Shaping a nanobody against ThiS

The target is the thiamine biosynthesis protein ThiS from an unclassified Methyloversatilis, and the binder is a nanobody.

Target sequence: MTDPRPSLVTVNGQIERLDAVMSVGSLLDGKALRTRRIAVERNGEIVPRSAFDCTWLNHGDRVEIVVAVGGG

Starting design: QVQLVESGGGLVQAEGSLRLSCLVSGDTSNAIMIGWYRQAPGKQREFVARIILDILIRYADSVRGRFTISKDNSKKTLYLQMGSLQPEDTAVYYCRLIGDDDYWGQGTQVTVSS

Here is the predicted structure of the unmutated complex.
Amino acid sequence: MTDPRPSLVTVNGQIERLDAVMSVGSLLDGKALRTRRIAVERNGEIVPRSAFDCTWLNHGDRVEIVVAVGGG
Amino acid sequence: QVQLVESGGGLVQAEGSLRLSCLVSGDTSNAIMIGWYRQAPGKQREFVARIILDILIRYADSVRGRFTISKDNSKKTLYLQMGSLQPEDTAVYYCRLIGDDDYWGQGTQVTVSS
Repeated sequence: MTDPRPSLVTVNGQIERLDAVMSVGSLLDGKALRTRRIAVERNGEIVPRSAFDCTWLNHGDRVEIVVAVGGG
Repeated sequence: QVQLVESGGGLVQAEGSLRLSCLVSGDTSNAIMIGWYRQAPGKQREFVARIILDILIRYADSVRGRFTISKDNSKKTLYLQMGSLQPEDTAVYYCRLIGDDDYWGQGTQVTVSS
């Protein structure tokens, strides 16, 4: 069943549809990136690793994920 | 633990230039971002410039083209070259490092007079 107003975010320039309420941590888990050396910007602000599971994604959010050199 | 010590602040006339330094000490192996923030009196602290994973540089729109962030890993020092300074750039400038946790320096005052 689809909500008539689906939540959309931009991840590294690509539009992605969010399921239900979703944290940055959940997004990273779906991409197998949680344990990698990465940086996450949400709307221009860096999300520390300690905040991954308490930073919630909203419609229209812009997420940039940067992967460290040498770590994948 | 990580320590950040800013220096290079001072009084400068409008259209002048200033170079800020941030000396980084401690274990930075988990660092993902290092950058500059500023806080003008009575305002919230705001982003100025950052380097992410030594790969990506970001600037606030208000400083793009006037400020340049760089670092020298051999000296463990982050720099902010500020040009074309205006009175609205007056603030305490803070160095910030994010890894597993969030670290801030104590700040350096920059005052731009007209």

Numbering runs sequentially along each chain rather than following an antibody scheme. Every structure and outcome here comes from computation, with no affinity measured.

In the starting design, CDR1 lies against the target's R37, A39 and I46. CDR2 covers target strand residues including V66 and V67 and forms salt bridges to E41, while CDR3 reaches the target's I46 and P48. Each round makes substitutions in the nanobody and is compared with the best design so far.

What does I52->R do, in a CDR2 position that packs against the target's E41, I46 and V66? The variant ranks lower, and no reliable pose emerges. Although the acidic E41 is nearby, a long, charged arginine probably suits the two hydrophobic neighbours poorly. I52 stays.

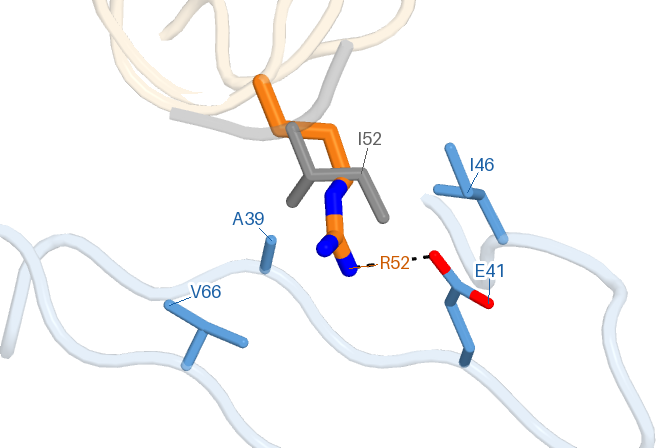
I52->R is shown with the old side chain in gray, the new one in orange and the target's A39, E41, I46 and V66 in blue. Each close-up shows one of several predicted models, with close polar atoms joined by dashes; some don't hold up in repeat predictions, and the text doesn't count them.

How about I32->W/R50->L? In CDR1, I32 rests on the target's A39; in CDR2, R50 forms a salt bridge with the target's E41, hydrogen-bonds to the G44 backbone and leans on I46. The pair scores below the starting design, with its placement uncertain. Tryptophan may be too bulky, and leucine cannot make arginine's polar bonds, so either could be responsible.

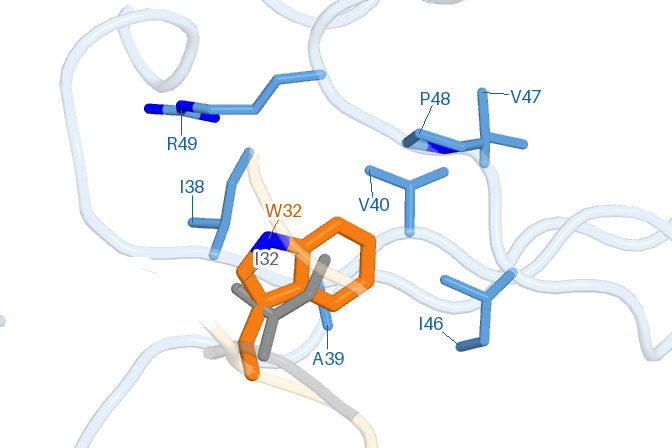
I32->W, laid onto the earlier pose, appears with target residues including I38, A39, I46 and P48.

Next, what follows from A31->P/I52->S? The CDR1 residue A31 hydrogen-bonds through its backbone to the target's R37, and I52 lies against the target's E41, I46 and V66. This design is predicted to bind worse and has no dependable pose. Proline restricts the backbone and lacks an amide hydrogen, while serine offers little hydrophobic surface. Both are plausible costs.

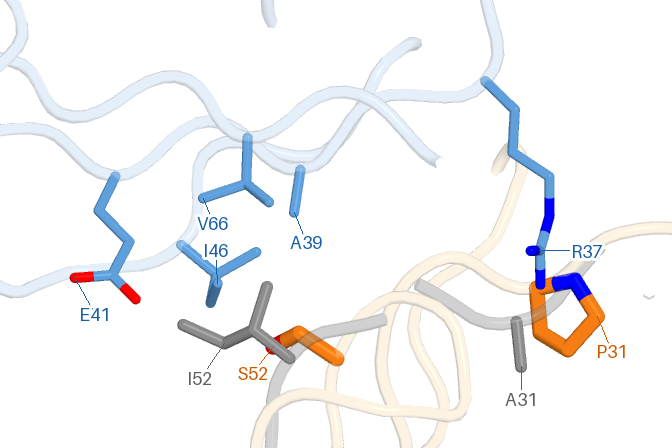
A31->P/I52->S is drawn with the target's R37, A39, E41, I46 and V66.

Where does R50->M/L53->N lead? R50 holds the target's E41 and G44, and its CDR2 neighbour L53 spreads across the target's R37 to A39 and V66 to A68. The result ranks lower, again without a trustworthy pose. Methionine gives up the charge and asparagine brings a polar group to a largely nonpolar patch, but their effects cannot be separated.

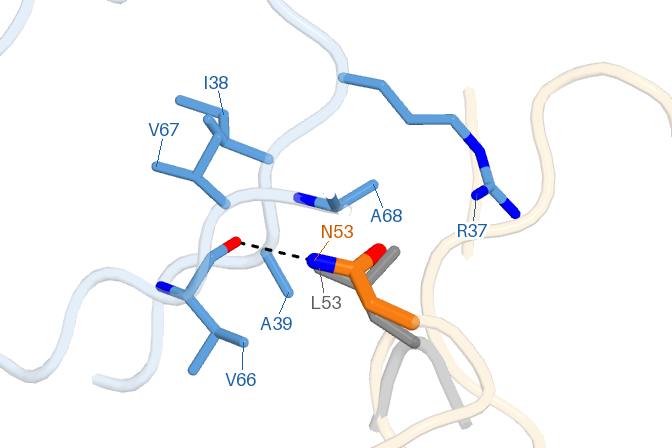
L53->N is shown among the target's R37, I38, A39, V66, V67 and A68.

Turning to CDR3, what about I98->V/D100->Q? I98 packs against the target's I46 and P48, whereas D100 only grazes P48, R49 and S50. The variant scores above the starting design and becomes the best design so far. V98 keeps both contacts. Q100 rests against the target's R49 and hydrogen-bonds through its backbone to S50, including a link between the two main chains. That closer fit at the target's helix may explain the gain, though neither substitution is tested alone.

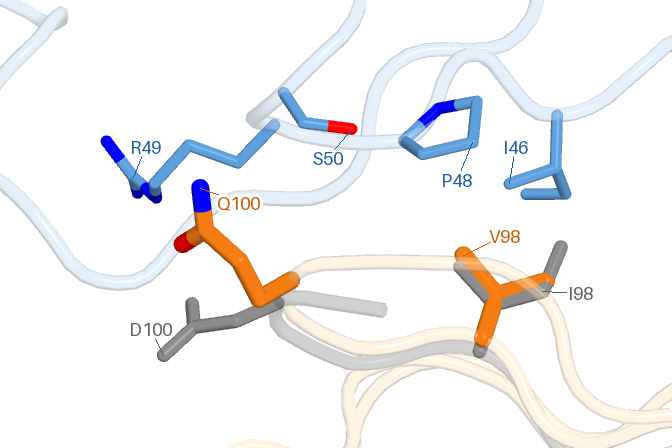
I98->V/D100->Q appears beside the target's I46, P48, R49 and S50.

How does R58->F/G99->S fare? R58 in CDR2 lies against the target's E41 and forms a salt bridge with it, and G99 in CDR3 brushes the target's P48 and R49. This pair ranks far lower, and its pose is unresolved. Phenylalanine removes a charge pair, and serine may restrict a loop that relies on glycine's flexibility. Neither is kept.

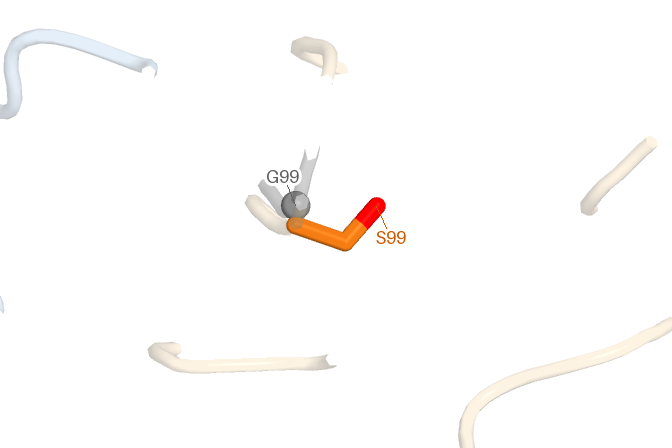
G99->S is shown with no target residue near enough to draw.

What happens with M33->I alone, at a CDR1 position touching the target's I46? It scores below the best design so far. I33 reaches both A39 and I46 on the target, and the binder's R96 now meets I46. However, R50 loses its bond to the target's G44, I52 leaves E41 and L53 leaves I38. In this setting the branched side chain seems to gain local packing at CDR2's expense, and M33 stays.

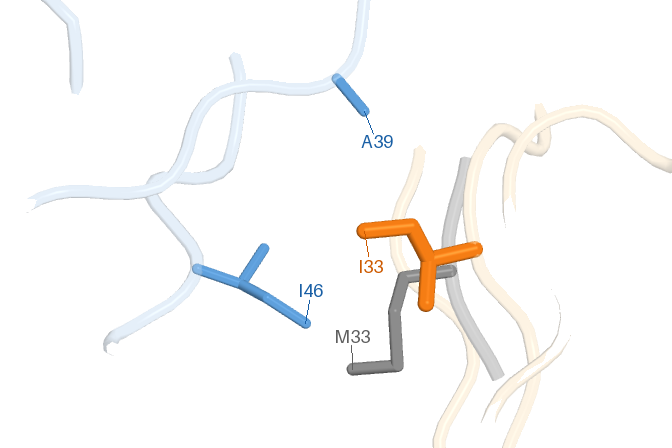
M33->I is drawn with the target's A39 and I46.

And M33->E/L56->T/D101->N? M33 touches the target's I46, L56 in CDR2 sits on the target's V66, and D101 in CDR3 hydrogen-bonds to the target's S50. Predicted binding is worse. E33 still meets I46, but T56 hardly reaches V66, N101 has no lasting contact, and Q100 loses its bonds to S50. The cost could come from loosening either loop, or from placing a charge against I46.

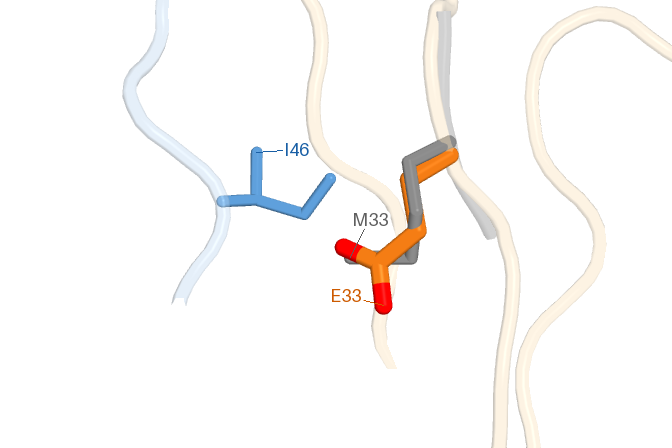
M33->E is shown next to the target's I46.

What comes of L53->E/G99->N? L53 covers the target's R37, I38, A39, V66 and A68, while G99 skims the target's P48 and R49. The variant scores far below the best design so far and cannot be placed with confidence. Despite the nearby R37, glutamate is probably a poor match for this mostly hydrophobic patch, and losing the glycine may also matter.

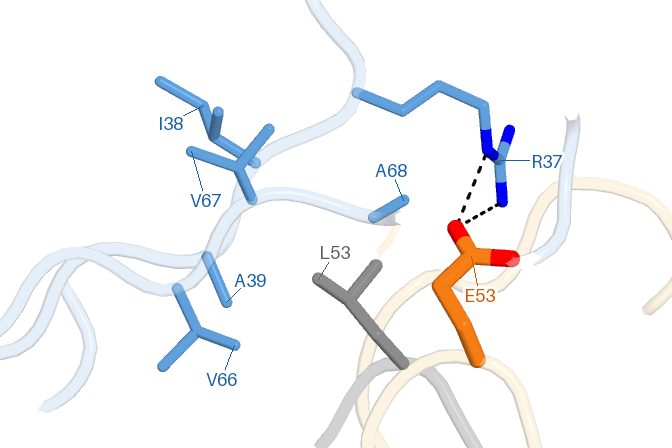
L53->E appears with the target's R37 to A39 and V66 to A68.

What does R50->K do to the position that contacts the target's E41, G44 and I46? It ranks higher and is carried forward. K50 keeps the salt bridge and the bond to the G44 backbone, though it no longer packs on I46. The binder's G99 also gains a main-chain hydrogen bond with the target's R49. Lysine preserves the charge that leucine and methionine lacked, and its smaller tip may let the loops settle better.

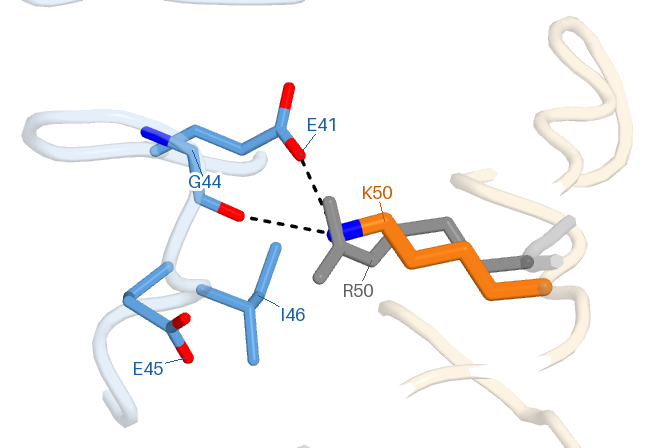
R50->K is drawn with the target's E41, G44, E45 and I46.

Now, what about I32->V/I55->F? I32 rests on the target's A39, and I55 in CDR2 by now has only glancing contact with the target's V66 to V69. The pair is predicted to bind better, making it the new best design so far. V32 meets both I38 and A39, and F55 packs against V66 as the binder's L56 loses that contact. Q100 adds a main-chain bond with the target's R49. A compact residue at 32 and a broad one at 55 may fit these surfaces better, but the credit cannot be divided.

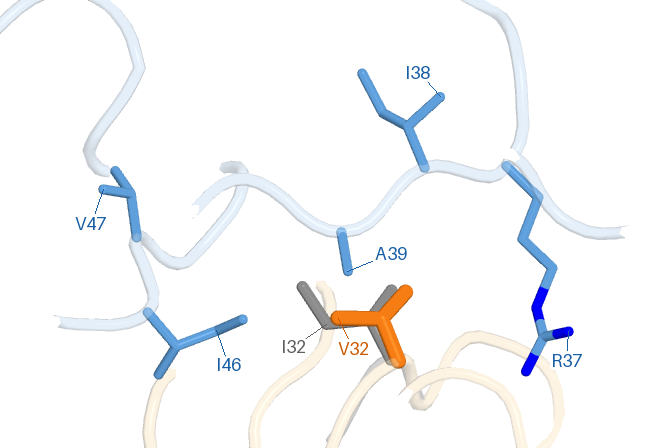
I32->V is shown with the target's R37, I38, A39, I46 and V47.

How does N30->S/M33->I/V98->T turn out? N30 in CDR1 has no stable contact, M33 touches the target's I46, and V98 lies on the target's I46 and P48. This design scores above the best design so far and replaces it. S30 remains unengaged, I33 adds the target's A39, and T98, shaped much like valine, keeps both contacts. The binder's I52 and L56 regain V66, and R96 meets I46. M33->I ranked lower on its own earlier, so either its surroundings now suit it or its companions outweigh its cost.

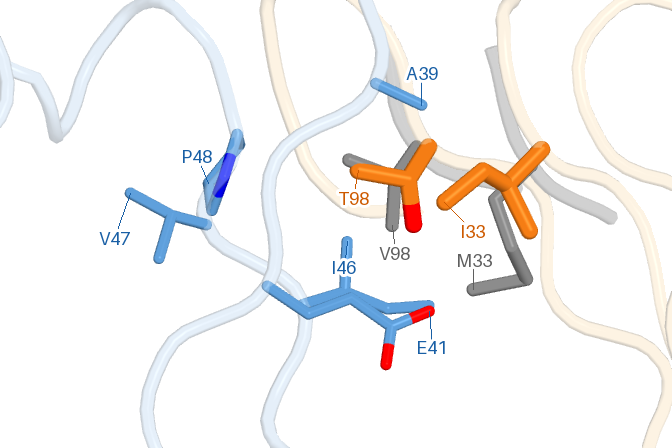
M33->I and V98->T appear with the target's A39, E41, I46, V47 and P48.

What is the effect of L53->Y, where leucine contacts the target's R37, A39 and V66 to A68? The variant ranks far lower. Y53 hydrogen-bonds to the backbone of the target's R37 and I38 and packs against those residues and A68, but it gives up A39, V66 and V67. The binder's D54 also loses a salt bridge with R37. The new hydrogen bonds apparently cannot repay the loss of leucine's fit and that charge pair.

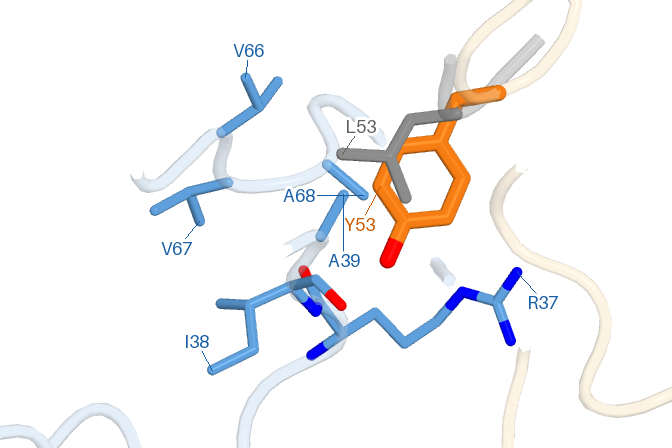
L53->Y is drawn among the target's R37 to A39 and V66 to A68.

What about R96->A/D101->N, both in CDR3? R96 leans on the target's I46, and D101 hydrogen-bonds to the target's S50. Predicted binding is far worse, with no convincing pose. Alanine removes most of the packing surface, and neutral asparagine may hold the serine less well than aspartate does. D101->N has appeared in two lower-ranking designs, but never alone.

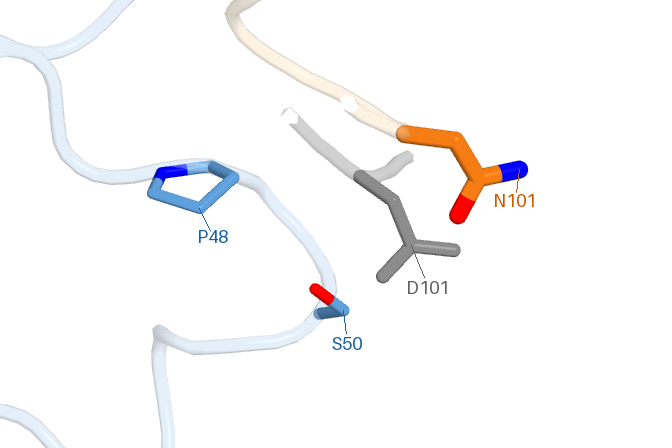
D101->N is shown beside the target's P48 and S50.

Where does I33->T/I52->P/L56->D take the design? I33 packs against the target's A39 and I46, and both I52 and L56 against the target's V66. It scores far below the best design so far, and its position on the target is uncertain. Threonine and aspartate make hydrophobic contacts more polar, and proline may distort CDR2. Any of them could contribute.

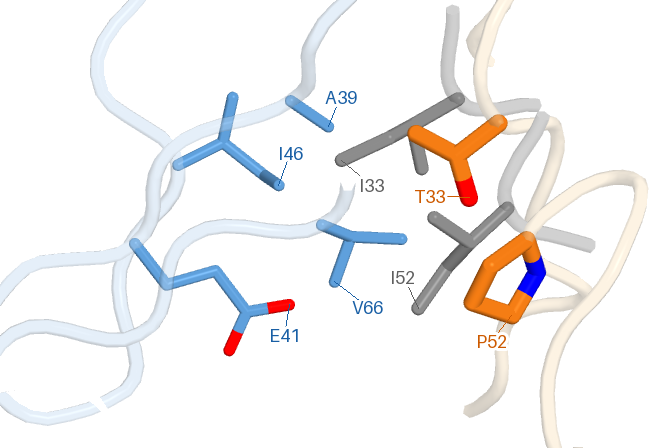
I33->T and I52->P appear with the target's A39, E41, I46 and V66.

What does G99->V do by itself, given that G99 shares a main-chain hydrogen bond with the target's R49? It ranks far lower. V99 loses the bond and only grazes R49. Glycine probably allows a backbone shape or close approach that larger residues do not, which also fits the earlier variants containing serine or asparagine here.

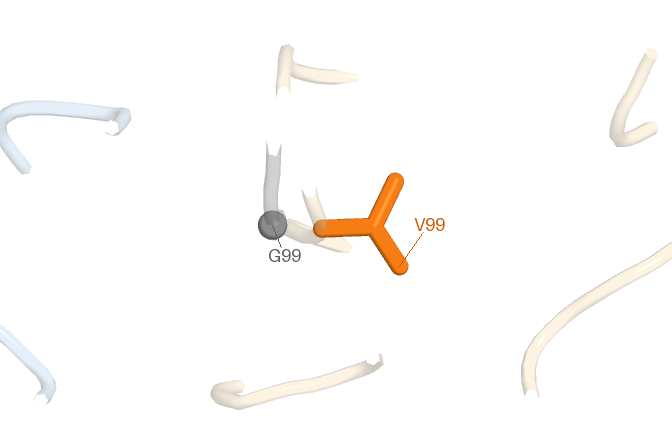
G99->V is shown without target residues, since none lies close enough.

And L56->Y/R96->Y, where L56 touches the target's V66 and R96 the target's I46? The pair is predicted to bind far worse. Each tyrosine keeps its predecessor's contact, yet V32 loses the target's I38, L53 loses A39 and T98 loses P48. One or both rings may be nudging the nanobody away from its close fit.

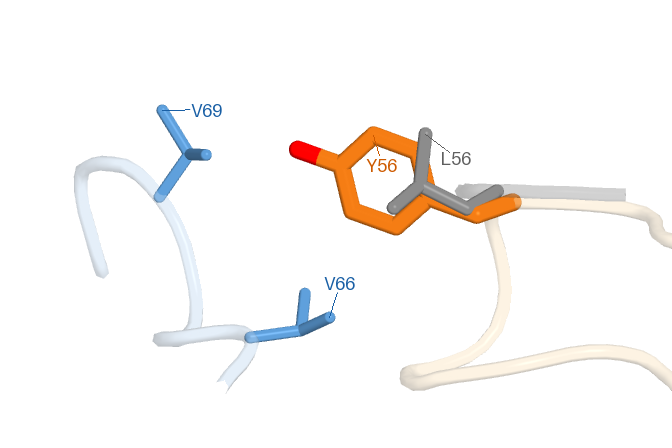
L56->Y is drawn with the target's V66 and V69.

The best design overall is therefore the one made by N30->S/M33->I/V98->T. Relative to the start it carries N30->S/I32->V/M33->I/R50->K/I55->F/I98->T/D100->Q. It ranks far higher than the starting design, and its interface is predicted with confidence.

Final design: QVQLVESGGGLVQAEGSLRLSCLVSGDTSSAVIIGWYRQAPGKQREFVAKIILDFLIRYADSVRGRFTISKDNSKKTLYLQMGSLQPEDTAVYYCRLTGQDDYWGQGTQVTVSS

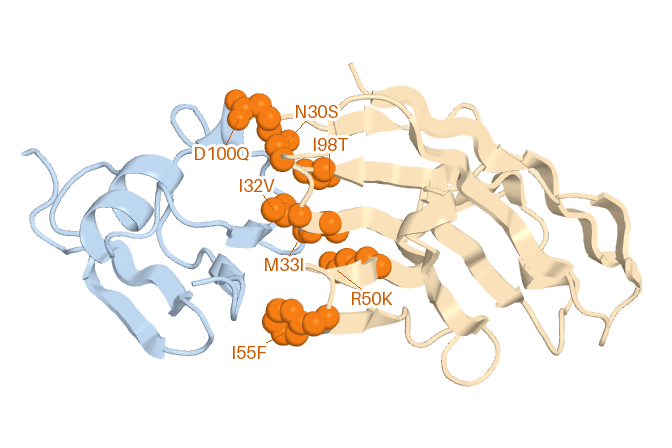
The final complex shows the target in pale blue, the binder in pale orange and side chains that differ from the start as orange spheres.

So what does this target want from a binder? The predictions favor medium-sized aliphatic side chains over its hydrophobic surface: the binder's V32 and I33 around the target's I38, A39 and I46, I52 and L56 on V66, and L53 spanning A39 and V66 to A68. The binder's R96 and a small branched residue at 98 complete the packing around the target's I46 and P48. F55 comes along in a higher-ranking pair but is not among the final contacts.

Around that core, the predictions favor lysine at binder position 50 to pair with the target's E41, with D54 and the A31 backbone facing the target's R37. Along the target's R49 and S50, they favor the binder's G99, Q100 and D101, bonding largely through the main chain.

The clearest things to avoid, each tested alone, are arginine at binder position 52, tyrosine at 53 and valine at 99. Combined substitutions also caution against removing the charge at 50, 58 or 101, putting polar residues at 53 or 56, and introducing large rings at 32, 56 or 96.